A tryptophan in a surface loop is the landmark of this site, offering a broad ring for packing among tyrosines and polar side chains. The target is a Bacillales protein containing a beta-xylosidase C-terminal concanavalin A-like domain. All structures and changes in binding described here come from a model that judges predicted interfaces, and none is measured.

Target sequence: MAEYYKLDRGIDVGNIILSSANIGDPSIQGSFKQQDGRYEIVAGGEDIWGVRDQFHFAYVVHTGDFDFKVRLKSLDMPHLYTKAGIMARAALDADSPHVYMMAFPDNSLRNKNNGGCEFQYRETAGGDSVAIYPDDYTTVPPEFPVQYPDAWLRLKRSGDEFTAFHSSDGRSWKRYTQFAMKLPHECYLGLAITSHASEAAVTAVATDLTLE

Starting binder sequence: MTPEEKFDELIELVEKYPEEKFEEVIAEARKIKKKMTPEEREAIKEKAKKALFARPNEEHTAYSKGAPDEEIDFIEAQIEVYREMHEVLEEEPD

Predicted complex (target, then binder):
Amino acid sequence: MAEYYKLDRGIDVGNIILSSANIGDPSIQGSFKQQDGRYEIVAGGEDIWGVRDQFHFAYVVHTGDFDFKVRLKSLDMPHLYTKAGIMARAALDADSPHVYMMAFPDNSLRNKNNGGCEFQYRETAGGDSVAIYPDDYTTVPPEFPVQYPDAWLRLKRSGDEFTAFHSSDGRSWKRYTQFAMKLPHECYLGLAITSHASEAAVTAVATDLTLE
Amino acid sequence: MTPEEKFDELIELVEKYPEEKFEEVIAEARKIKKKMTPEEREAIKEKAKKALFARPNEEHTAYSKGAPDEEIDFIEAQIEVYREMHEVLEEEPD
């Protein structure tokens, strides 16, 4: 059992074991538990944006290329811009470089210009955060594909190139964007959640997590 | 005034008066489109794309800082104008 899981990351019985940490000293400390392929993350934090982040991170240390998929079954909405998604991060410091394919809660009544997802990055420690949108964003507003309990996210790495996808069924994947950025070969890879509300926590529930 | 210089003026109008000047900006963009060389067309399309993509990053930053709904609505109005301008520029010349 442990041998399969350490060598392949495509783990036995479908369970990848994650460690967890609070990043950036959020006012409300998060927590994490997993059982039988269900990952439950409680997070506080002001935001994952700007020059530093406050969030809860459930992760593995991963070396090299990857293909990380997950289903977000639910995400509470303490804020319109509560965030949950897949992050590859250089360090556990609050200002670390990272790439992040994420979903908002269902905030479609207020924000329709990103389709409920974003790809975000910070290229250098202490640098600004930036969001990237799909190539067809210039001509049509994105459809709002994020519908819980079937908000599926995927992030792939090939060298310095990251490709982000979303799906409604975990089988047919639509590419969101492709972006080149240097990130250490060994990185922290996992689920990053912020409540975006310094005085409120969020609960995110994820399943069907695979890492290849 | 060159098409590119006129387009810069249109960007300024969208930045300040996205709702009030919507129809004027689109009408002027169609006029510029008729006068562009192929080289000017590519340059102006790239400017339009850059202007559009800057808006959602500004919107995200505004949300992160807790900006009032009116500021967000203003940025959303700019996005709508820029998308319509981009549609005009992508159409074949008449």

The 94-residue minibinder meets the target with its third and fourth helices, and its H60 and S64 lie against that tryptophan, target W49. Each design places replacements in the incumbent, the best binder so far.

## Design 1

The replacements are F to Y at position 53 and T to I at position 61, both in helix 3. Binder F53 packs on target Y137, and T61 grazes target W49. The design scores below the incumbent, with no reliable pose. Either the added hydroxyl or the bulkier isoleucine may fit poorly.

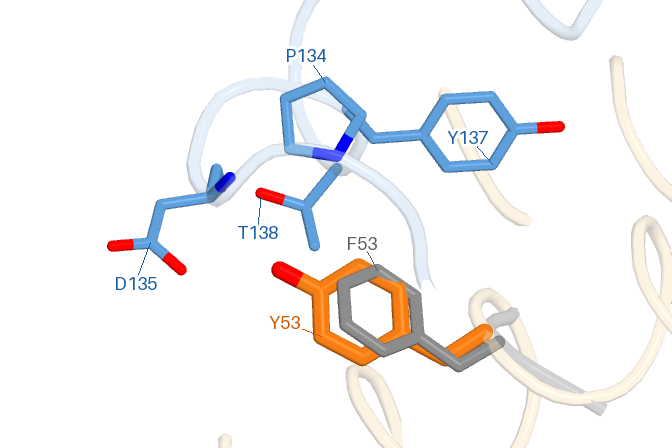
F to Y at position 53, overlaid on the incumbent's pose near target Y137 and T138, with the old side chain gray, the new one orange and target residues blue. The close-ups each come from a single predicted structure, whose polar contacts are dashed; the discussion ignores those that don't recur across predictions.

## Design 2

Here the binder takes Y to W at position 63 and D to N at position 73. The tyrosine rests on target Y81, and the aspartate forms a salt bridge with target R110. The pair is predicted to be damaging, and the docking becomes uncertain. Tryptophan may need too much room, while neutral asparagine cannot keep a salt bridge.

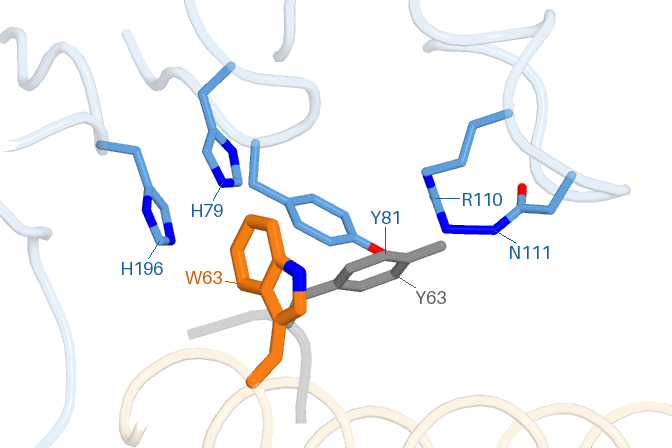
Y to W at position 63, with target H79, Y81 and R110.

## Design 3

F to Y at position 53, beside target Y137, now accompanies S to E at position 64. The serine hydrogen-bonds to target D47 and touches W49. This design scores below the incumbent and has no dependable placement. A glutamate next to D47 would plausibly be repelled, though the tyrosine may contribute too.

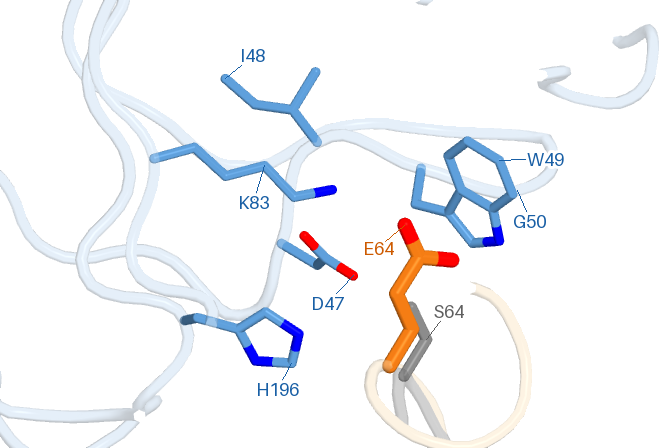
S to E at position 64, overlaid near target D47, W49 and K83.

## Design 4

Helix 3 receives H to T at position 60 and Y to M at position 63. The histidine packs on target W49 and hydrogen-bonds to E118; the tyrosine lies on target Y81. Together they are predicted to be damaging, leaving the pose unresolved. Both rings are gone, and threonine is probably too short to reach target E118.

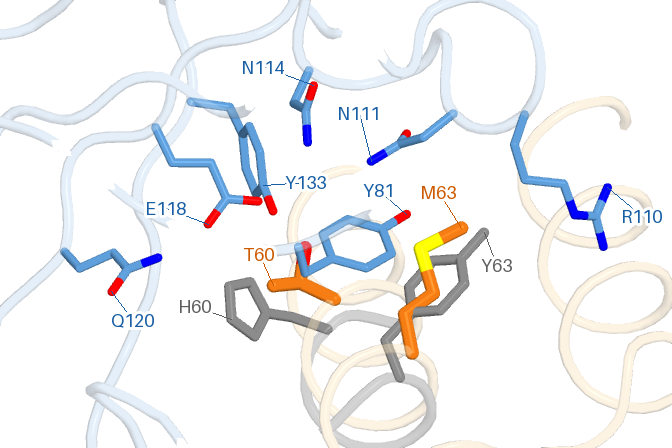
H to T at position 60 and Y to M at position 63, overlaid near target Y81, E118 and Q120.

## Design 5

F to Y at position 53, against target Y137, is paired with E to R at position 76, a helix 4 site that hydrogen-bonds to target N113. The result scores below the incumbent, without a trustworthy complex. Arginine may be unwelcome near target R110 and K112. Binder Y53 recurs in losing designs, but never alone.

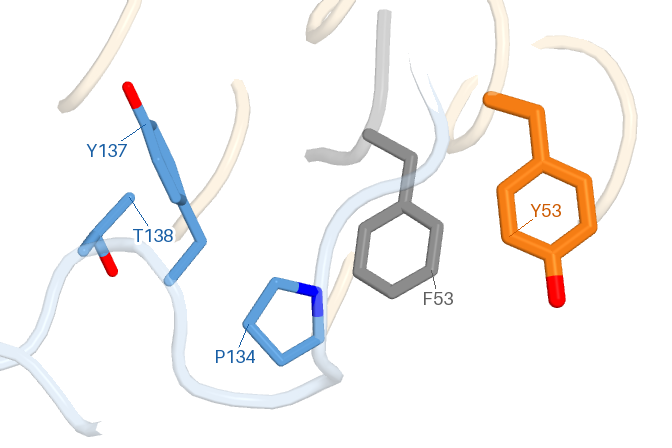
F to Y at position 53, with target P134, Y137 and T138.

## Design 6

This design makes E to D at position 59 and E to Y at position 76. The first glutamate brushes target N113, and the second hydrogen-bonds to it. The combination is predicted to be damaging, and no clear pose emerges. A rigid ring may be unable to reproduce that bond.

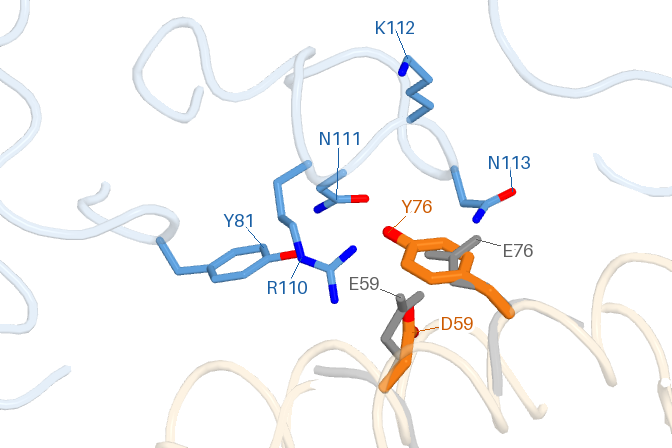
E to D at position 59 and E to Y at position 76, overlaid near target Y81 and N113.

## Design 7

Helix 4 takes I to A at position 72, which has no consistent target contact, and D to N at position 73, the salt-bridge partner of target R110. The design scores below the incumbent, its placement uncertain. Lost charge is a suspect, as in design 2, but alanine could also loosen the binder's own packing.

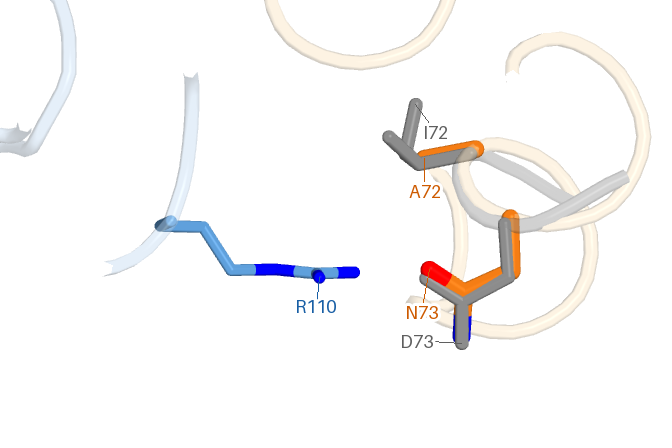
I to A at position 72 and D to N at position 73, overlaid near target R110.

## Design 8

The replacements are E to M at position 59 and E to F at position 90. Binder E59 only skims target N113, and E90 makes no lasting target contact. The design scores far above the incumbent and takes its place.

Binder M59 packs on target Y81, while F90 stays clear of the target. Binder N57 gains packing on target W49, as S64 loses it and P56 leaves target Y137. Flexible, nonpolar methionine probably suits a tyrosine face better than a carboxylate does, although an indirect effect of F90 cannot be excluded.

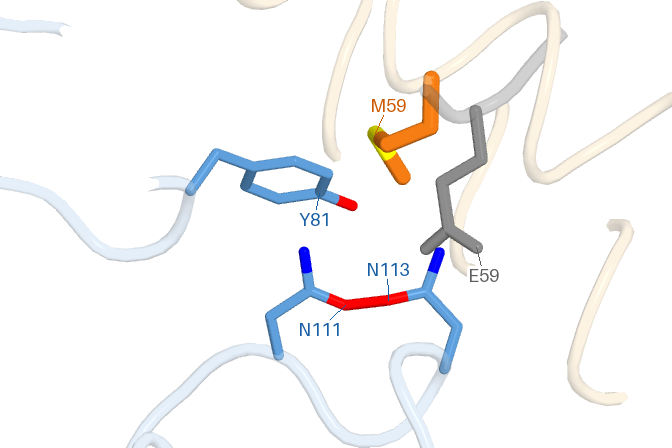
E to M at position 59, with target Y81, N111 and N113.

## Design 9

Next come M to H at position 59 and I to H at position 79. The methionine packs on target Y81, and the isoleucine on target N113. The pair is predicted to be strongly damaging, with no settled pose. Stiff, polar rings may be poor substitutes for these aliphatic contacts.

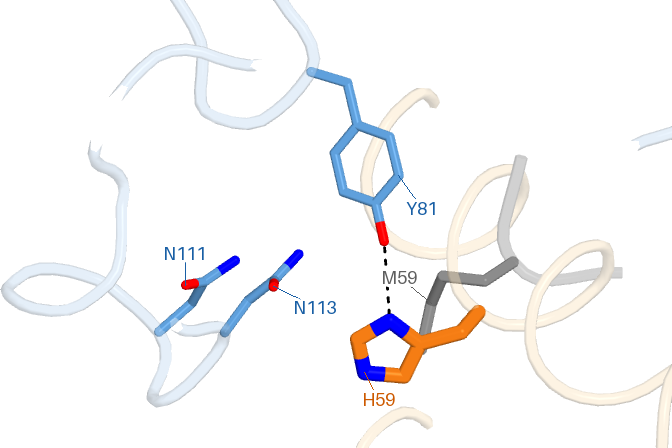
M to H at position 59, with target Y81, N111 and N113.

## Design 10

N to D at position 57 comes with R to W at position 83. The asparagine packs on target W49, V130 and A131 and hydrogen-bonds to the A131 backbone; the arginine now rests on target N113. The design scores far below the incumbent and cannot be placed reliably. Aspartate lacks the amide's hydrogen-bond donor, and tryptophan may crowd the target loop.

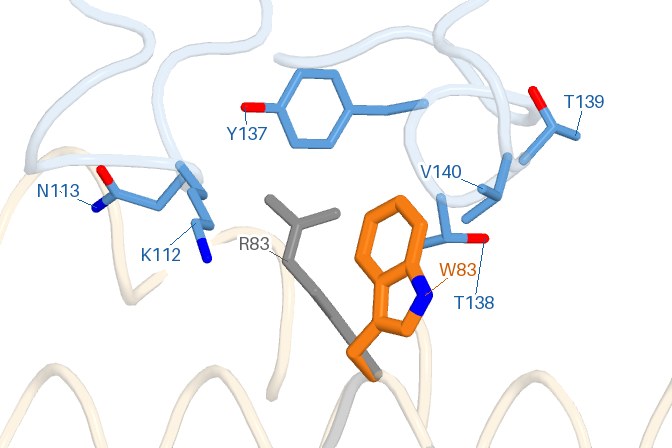
R to W at position 83, overlaid near target K112, N113, Y137 and T138.

## Design 11

The binder takes N to Q at position 57 and S to E at position 64, whose original residues hydrogen-bond to the target A131 backbone and D47, respectively. The prediction is severely damaging, with the docking in doubt. Glutamine keeps the amide but may overshoot, and glutamate again brings like charges together.

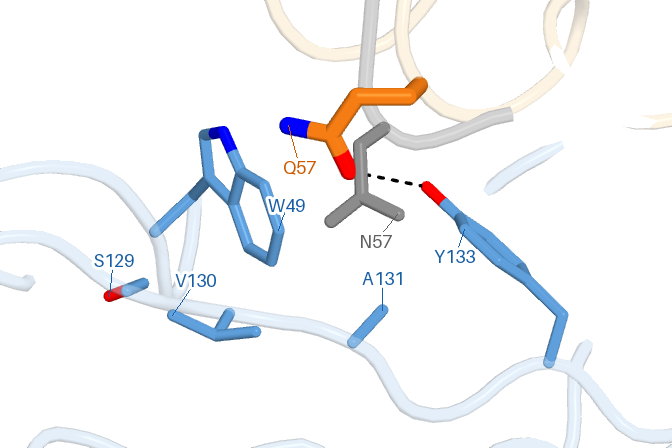
N to Q at position 57, with target W49, V130 and A131.

## Design 12

N to V at position 57 is combined with E to N at position 91, in the binder's terminal loop. The old residues hydrogen-bond to the target A131 backbone and T138, respectively. This design scores far below the incumbent and lacks a credible pose. Valine's side chain cannot hydrogen-bond. The results at position 57 suggest that both asparagine's length and its amide matter, though each involves another replacement.

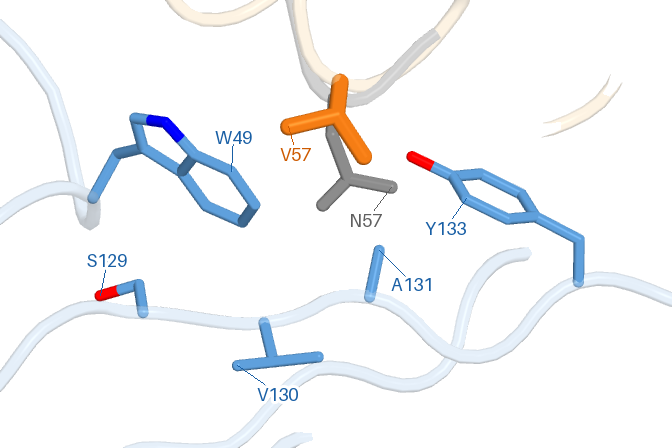
N to V at position 57, with target W49, V130 and A131.

## Design 13

The replacements are P to L at position 56 and H to K at position 86. The proline packs on target Y133, and the histidine on target T138. The pair is predicted to be highly advantageous and becomes the incumbent.

Binder L56 spans target N113, Y133 and Y137, whereas K86 only brushes target D136 and Y137. Binder K49 gains packing on target D135, and S64 on target D47 and W49. Leucine probably fills the space between the tyrosines, and removing proline may steady helix 3, but lysine's share is not separated.

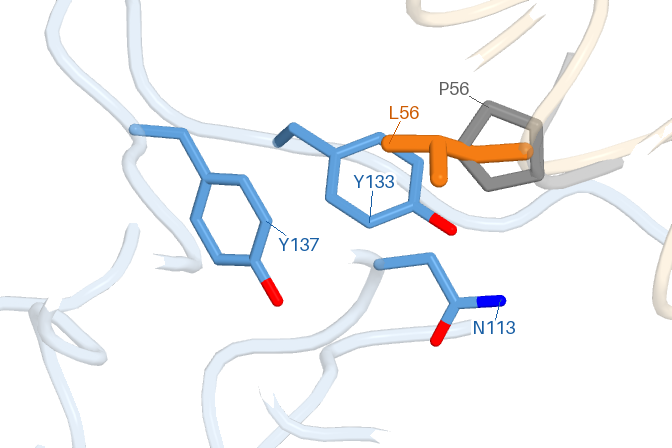
P to L at position 56, with target N113, Y133 and Y137.

## Design 14

L to I at position 56 joins S to A at position 64. The leucine contacts target N113, Y133 and Y137; the serine hydrogen-bonds to target D47 and packs on it and W49. Modest as they look, the replacements score far below the incumbent, leaving no convincing pose. Alanine lacks the bonding hydroxyl, and isoleucine's branch near the backbone may alter the fit.

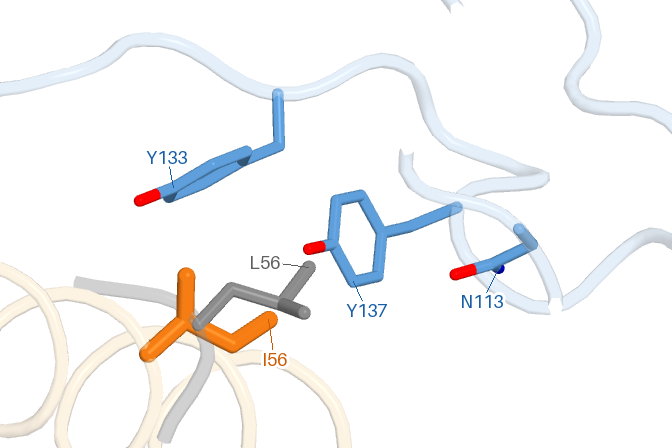
L to I at position 56, with target N113, Y133 and Y137.

## Design 15

Helix 3 takes H to L at position 60 and Y to Q at position 63. The histidine now packs among target W49, Y81, F104 and E118 and hydrogen-bonds to E118 and Q120. The tyrosine covers target H79 and Y81. The change is predicted to be heavily damaging, and the pose is unresolved. As in design 4, both rings vanish, and this pocket likely needs polar bonding that leucine cannot supply.

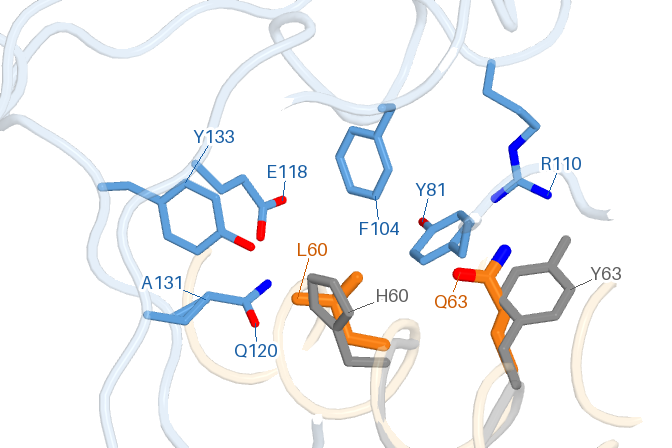
H to L at position 60 and Y to Q at position 63, overlaid near target Y81, F104, E118 and Q120.

## Design 16

L to I at position 56 is paired with E to N at position 76. The leucine touches target N113, Y133 and Y137, and the glutamate hydrogen-bonds to N113. The design scores far below the incumbent.

Binder I56 keeps the tyrosines but misses target N113, and N76 merely grazes target N111. Binder I79 also leaves target N113, and R83 loses a bond to the target K112 backbone. Reduced reach at both replaced positions may loosen the hold on this loop.

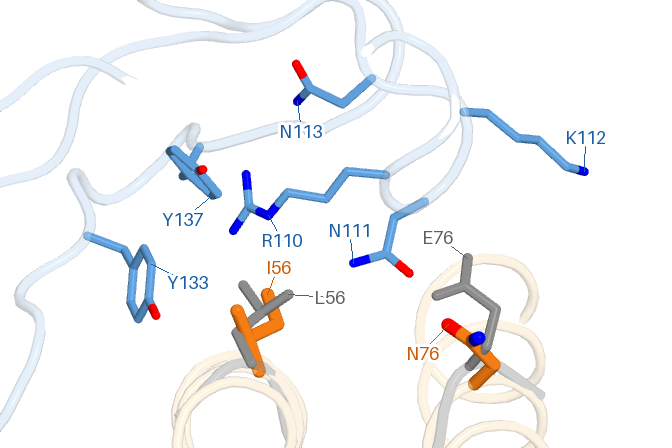
L to I at position 56 and E to N at position 76, with target N111, K112, N113, Y133 and Y137.

## Design 17

Helix 3 receives K to R at position 45 and K to N at position 49. Binder K45 just touches target D136, while K49 packs and forms a salt bridge with target D135. The pair is predicted to be advantageous and is carried forward.

Binder R45 now packs and forms the salt bridge with target D135, and N49 hydrogen-bonds to it. Binder K86 gains a bond to the target D135 backbone, and R83 shifts its backbone bond from target K112 to N111. Binder E76 and I79 lose target N113. The richer network around the aspartate probably outweighs those losses, with neither replacement isolated.

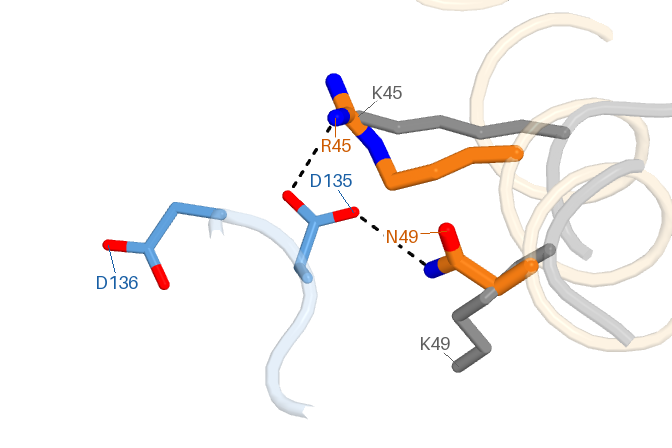
K to R at position 45 and K to N at position 49, with target D135 and D136.

## What the predictions favor

Design 17 is the best overall, scoring far above the start with a confidently predicted interface. It carries R45, N49, L56, M59, K86 and F90.

Final binder sequence: MTPEEKFDELIELVEKYPEEKFEEVIAEARKIKKKMTPEEREAIREKANKALFARLNEMHTAYSKGAPDEEIDFIEAQIEVYREMKEVLFEEPD

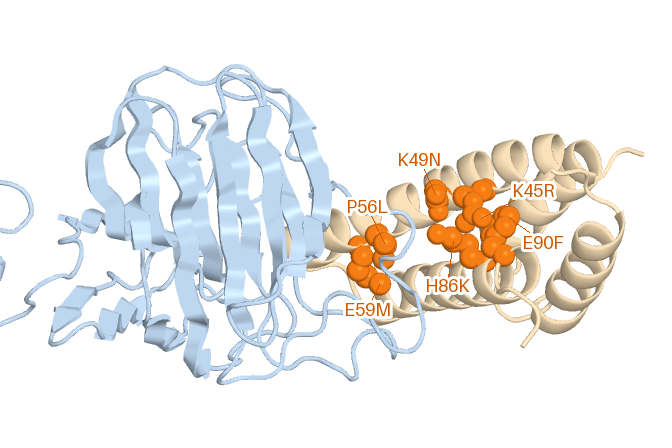
The final complex, with the target pale blue, the binder pale orange and side chains that differ from the start as orange spheres.

The predictions favor a polar ring at the centre: binder H60 packs among target W49, Y81 and F104 while hydrogen-bonding to target K83, E118 and Q120. Around it they favor short polar residues, with binder N57 bonding to the target A131 backbone, T61 to W49 and S64 to D47.

The flanks suit nonpolar and aromatic packing: binder M59 and Y63 on target Y81, F53 on Y133, and L56 across Y133 and Y137. At the edges, positive charge and hydrogen-bond donors are favored, with binder R45, N49 and K86 around target D135, and R83 at target N111 and N113.

Replacements to avoid at binder positions include glutamate or alanine at 64, isoleucine at 56, tyrosine at 53, asparagine at 73, and loss of N57 or the rings at 60 and 63. All come from paired replacements, so the individual preferences remain inferences about predicted binding.